# Substitutions in a minibinder against an Acinetobacter guillouiae DUF4882 protein

The target is a DUF4882 family protein from Acinetobacter guillouiae, or possibly one domain of it.

Target sequence: MLEPHQYHASTSSFAQSYKNYINGTNNTILGDKNLSSTGMYAVELKIDNFADIPIGSHSGNQSGVYTLGYNFYGIKNGNLKYGGFVWLTNSDDTKTKKVYVSFSDLGAGINYEKEFDIAYSSANNYKIGLYLDQDSKQIGINLNGIDKGYINNTPLSDSATQISFQMFGLVGGYPTSLIGTYQPRETLIFERSQMTLNYSSNTKDICENTI

Starting binder sequence: SSYPFIFFIIVYNPNGRPRMKAVETLSEFEDEILELVDRIENSPPSKRGGLAAILHYNIEEHREELEDMPEEIREEFEEFVEDALEEAERIMRR

All structures and binding outcomes here are computed, and none comes from a measurement.

## Strand 2, the N-terminal loop and helix 2

Modeling suggests that, with M20T, the binder loses much of its affinity. M20, on the binder's second strand, lies against target N71, G83, G84 and F85, and its backbone hydrogen-bonds to target S102. The variant cannot be placed reliably on the target. Short, branched threonine probably cannot fill the space that glycines leave open for methionine.

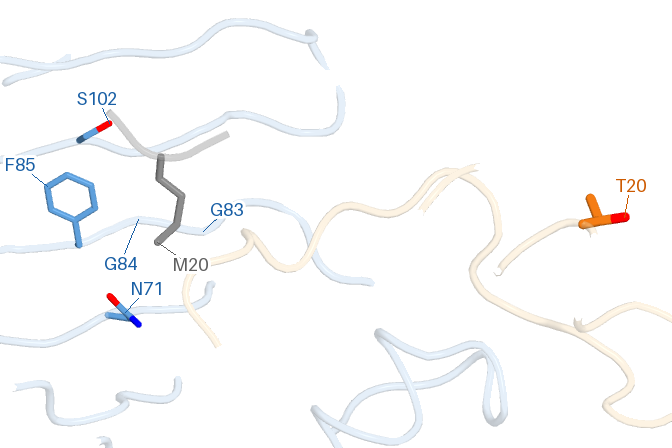
M20T overlaid on the earlier pose, with the old side chain gray, the new one orange, and target N71, G83, G84, F85 and S102 blue. In every panel, a dashed line is a polar contact in that particular model; the description keeps to bonds found in a majority of the models.

For the I6T variant, the predicted result is a gain in binding over the starting design. In the binder's N-terminal loop, I6 makes a backbone-to-backbone hydrogen bond with target I22, whereas T6 only grazes that residue. These contacts do not explain the gain. I6T is carried forward in the best design so far.

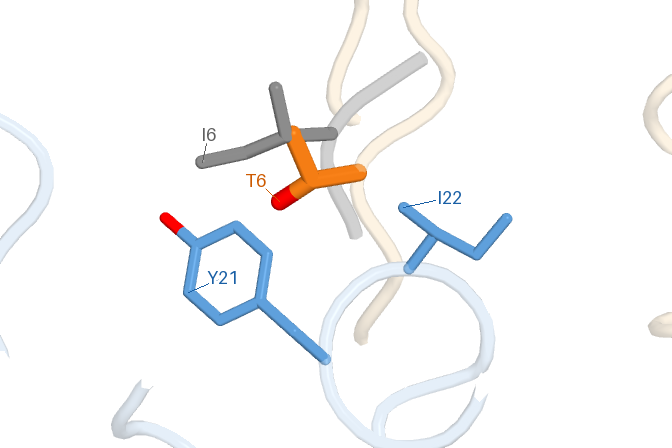
I6T beside target Y21 and I22.

The A53L variant is predicted to bind far less tightly than the best design so far. A53, in the binder's second helix, rests on target L170, while leucine reaches target P4, V65, V171 and G172 instead. Its bulk may keep the helix from sitting close, so alanine stays.

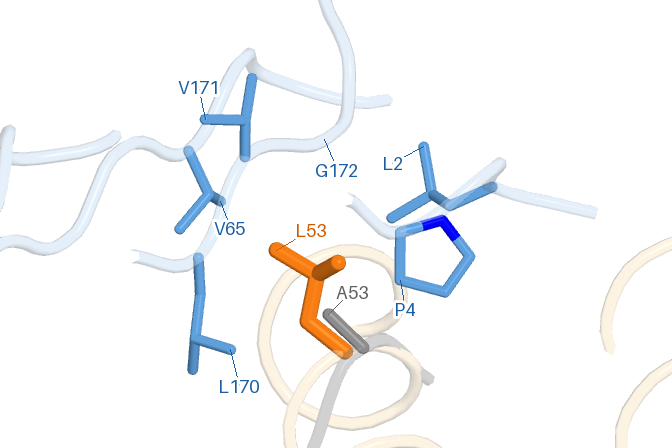
A53L with target P4, V65, L170, V171 and G172.

## Strand 2 and the early turns of helix 2

Incorporating R17Y is expected to reduce affinity sharply. R17, on the binder's second strand, lies along target Y100 and E113 and forms a salt bridge with E115. Tyrosine touches and hydrogen-bonds to E115 but gives up the other contacts. A neutral hydroxyl is probably a poor replacement for a positive charge beside these glutamates.

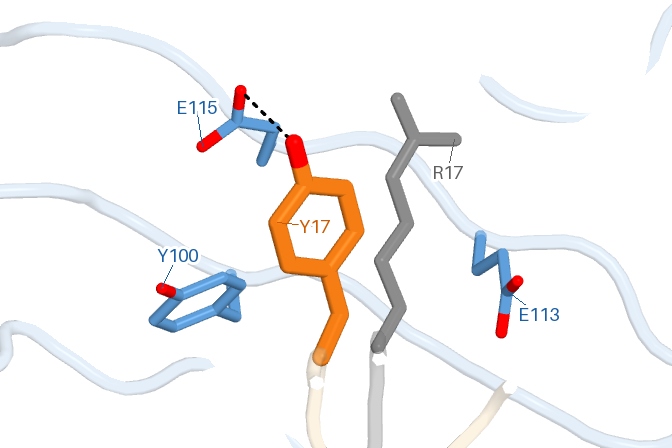
R17Y with target Y100, E113 and E115.

Carrying R17F, the binder is predicted to be much weaker than the best design so far. Phenylalanine offers neither arginine's charge nor tyrosine's hydroxyl, and it makes no lasting contact with the target. The binder shifts, losing the salt bridge from its K47 to target D93 and the contact of its A53 with target L170.

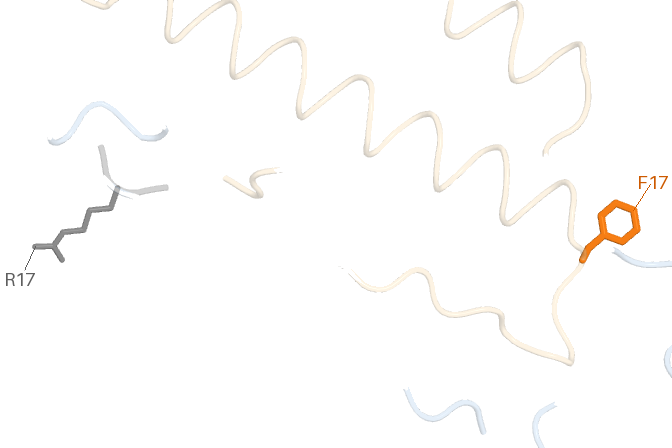
R17F with the old binder overlaid on the new pose and no target residue near enough to draw.

Modeling suggests that G50L costs the binder much of its affinity. G50, in helix 2, only brushes target S63, whereas leucine meets target V65. Binder F5 and E65 gain contacts with target N23, but binder P18, M20 and I54 lose theirs with target F85, N71 and L170, respectively. As at position 53, added bulk seems to disturb the fit elsewhere.

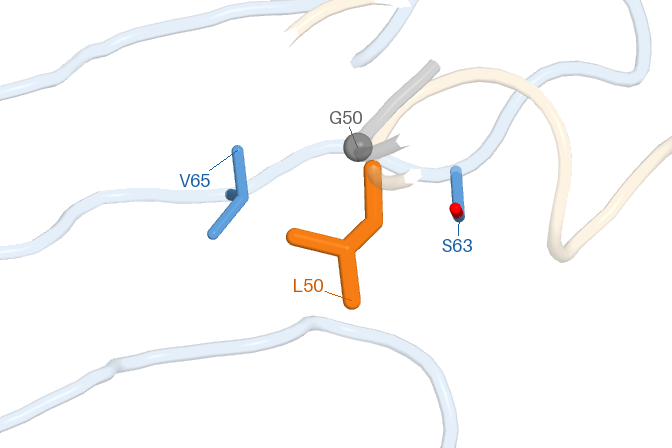
G50L near target S63 and V65.

For the P18Q variant, the computed result is a large loss in binding relative to the best design so far. P18, on the binder's second strand, nestles against the aromatic target residues F85, W87 and Y100. With glutamine, no dependable pose emerges. A flexible, polar side chain probably suits these rings less well than compact proline.

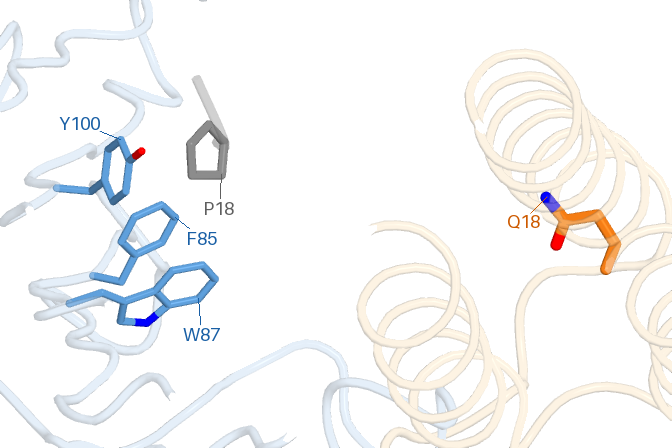
P18Q overlaid on the earlier pose, with target F85, W87 and Y100.

The P18L variant is predicted to bind far less tightly than the best design so far. Leucine is nonpolar, yet it too leaves the binding pose uncertain. Hydrophobicity alone therefore seems insufficient, and proline's shape or its restraint on the backbone may be what matters. P18 is retained.

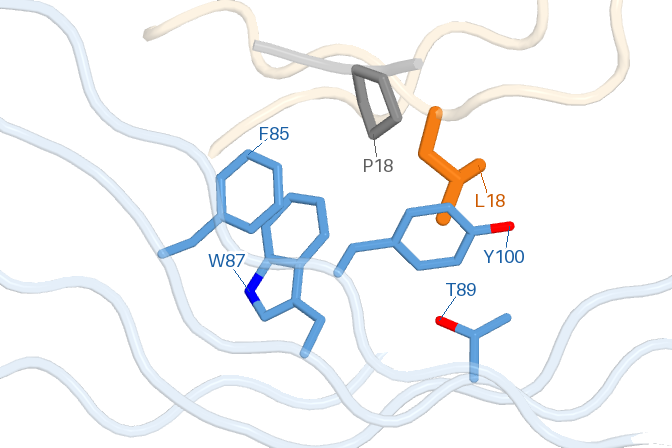
P18L with target F85, W87, T89 and Y100.

## The end of helix 2, the following loop and strand 2

Incorporating E64R is expected to lower affinity greatly. E64, late in the binder's second helix, has only marginal contact with target K19, and the variant has no reliable pose. Reversing the charge near a lysine could be unfavorable, although so light a contact is weak evidence.

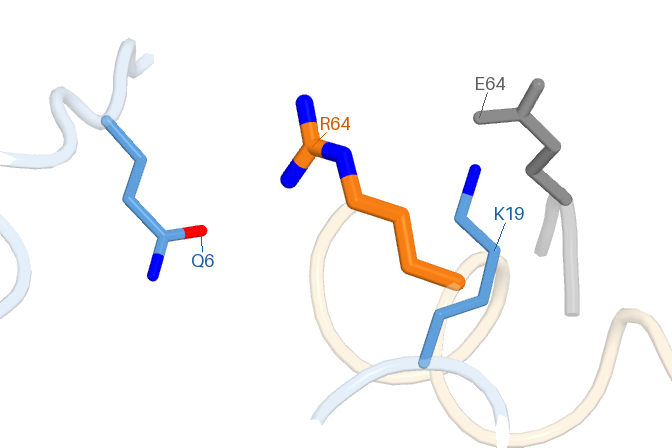
E64R overlaid on the earlier pose, with target Q6 and K19.

With M69F, the binder is modeled as much weaker than the best design so far. M69, in the loop after helix 2, leans on N23 in a target helix. The variant cannot be positioned with confidence, perhaps because a rigid ring adapts less readily than methionine to this polar residue.

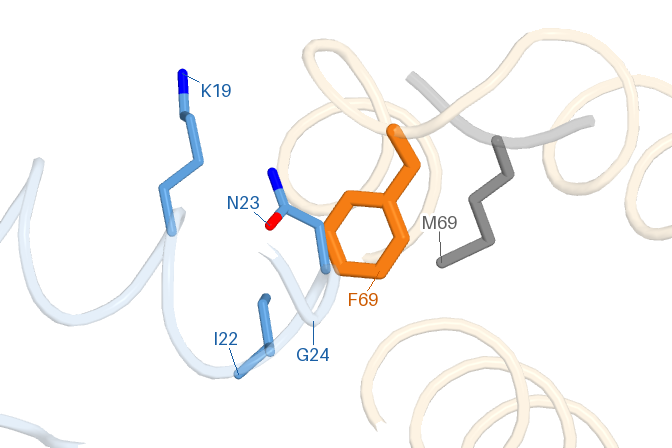
M69F overlaid on the earlier pose, with target K19, I22, N23 and G24.

Modeling suggests that, with R17H, the binder loses affinity by a wide margin. Histidine keeps contact with target Y100, E113 and E115, and also touches K114 and hydrogen-bonds to its backbone. Binder Y57 and E65 gain contacts with target Q6 and N23, respectively. However, histidine is shorter than arginine and mostly uncharged. All three replacements for R17 lack the salt bridge to E115, which points to its importance.

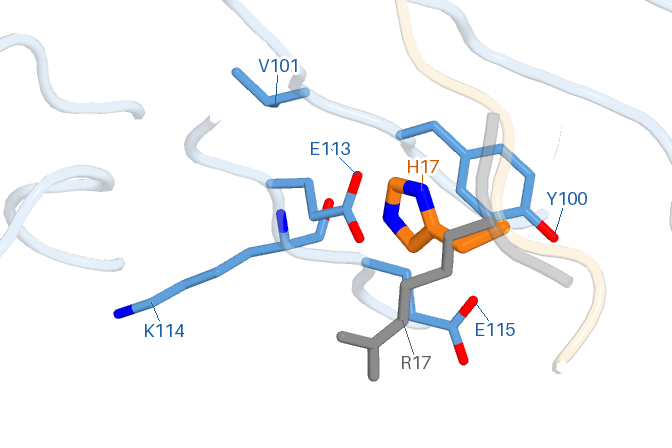
R17H with target Y100, E113, K114 and E115.

For the E64V variant, the predicted result is a large drop in binding from the best design so far. The faint contact with target K19 gives way to no stable contact, the binder shifts, and its M20 leaves target N71. Both substitutions at position 64 remove a negative charge, so the glutamate may contribute more than its contacts suggest.

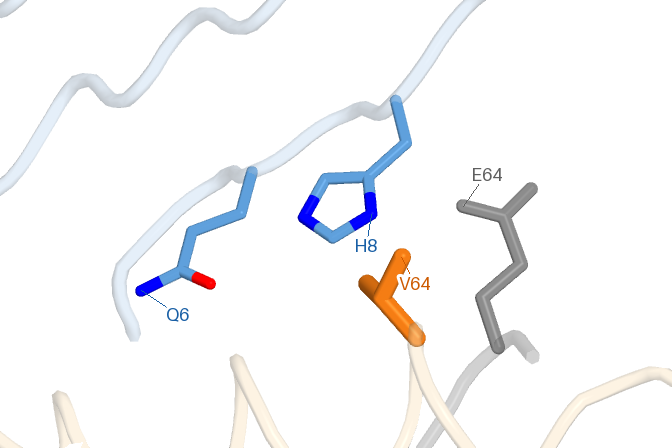
E64V with the old binder overlaid on the new pose, showing target Q6 and H8.

The E65W variant is predicted to bind more tightly than the best design so far. E65, in helix 2, lies against target K19 and I22, while tryptophan only skims target I22 and N23. Elsewhere, the backbones of binder T6 and F8 gain hydrogen bonds to target Y21 and Y18, respectively, and binder A53 meets target Y7. The benefit may thus come from a subtly different seating of the binder more than from the ring's own contacts. E65W is carried forward alongside I6T.

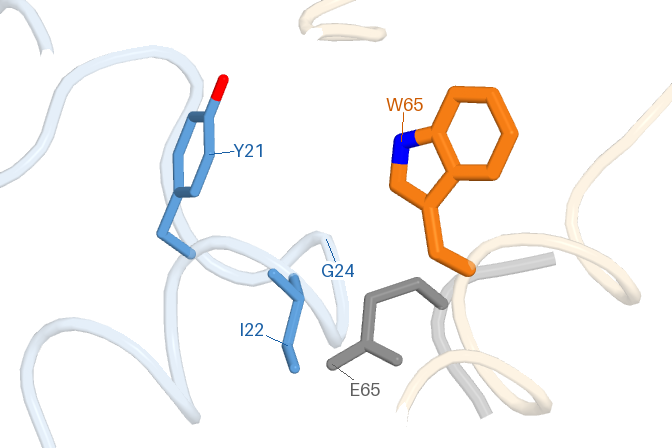
E65W with the old binder overlaid on the new pose, showing target Y21, I22 and G24.

## The middle and start of helix 2

Incorporating Y57L is expected to weaken binding severely. Y57, midway along the binder's second helix, covers target A9, T11 and F168 and hydrogen-bonds to N71. Leucine keeps only the F168 contact. Binder T6 also loses its hydrogen bond to target Y21, and binder F8 parts from target Y18. Tyrosine's reach and hydroxyl probably help anchor the wider interface.

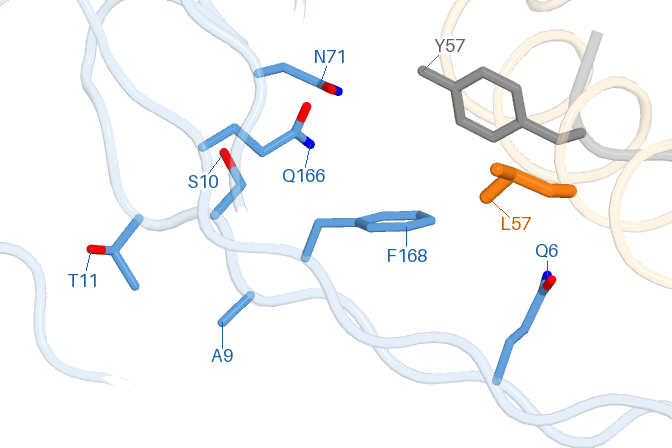
Y57L with target A9, T11, N71 and F168.

Carrying S46R, the binder is predicted to bind about as well as the best design so far. S46, at the start of helix 2, lightly touches the target loop residues N61, Q62 and S63. R46 hydrogen-bonds to S63 through its backbone, which needs no particular side chain and may explain why arginine adds little. Serine is kept.

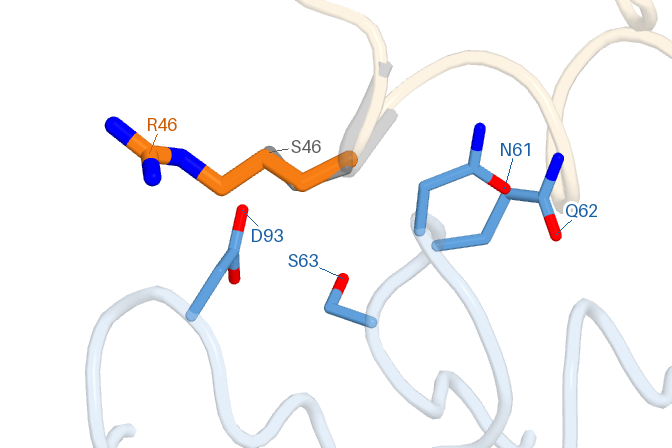
S46R with target N61, Q62, S63 and D93.

## The interface as a whole

The best design overall carries I6T and E65W and is predicted to bind far better than the starting design, with a confidently modeled interface.

Final binder sequence: SSYPFTFFIIVYNPNGRPRMKAVETLSEFEDEILELVDRIENSPPSKRGGLAAILHYNIEEHREWLEDMPEEIREEFEEFVEDALEEAERIMRR

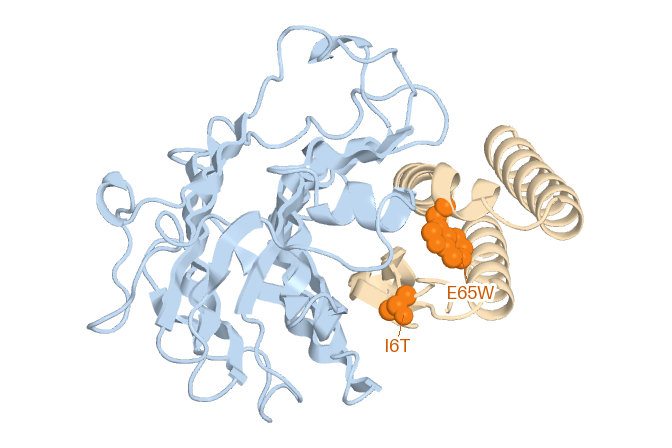
The final complex, with the target pale blue, the binder pale orange, and the side chains that differ from the start as orange spheres.

On the binder's second strand, the predictions favor arginine at 17 to pair with target E115, proline at 18 against target F85, W87 and Y100, and long, flexible methionine at 20 over target G83 and G84. On the first strand, F8 contacts target Y18, Y73, L80 and L106, and I10 contacts target F85 and W87. These nonpolar residues look well suited, although neither was varied.

Along helix 2, the predictions favor small residues at 50 and 53, and tyrosine at 57 to reach both target F168 and N71. They also favor glutamate at 64, which hydrogen-bonds to target N23 in the final model. The unvaried binder residues K47 and E61 form salt bridges with target D93 and K19, respectively. Threonine at 6 and tryptophan at 65 are preferred for less direct reasons, and position 46 accepts serine or arginine.

The predictions argue against an aromatic ring at 17 or 69, replacing P18, shortening M20 or Y57, removing the negative charge at 64, and adding bulk at 50 or 53.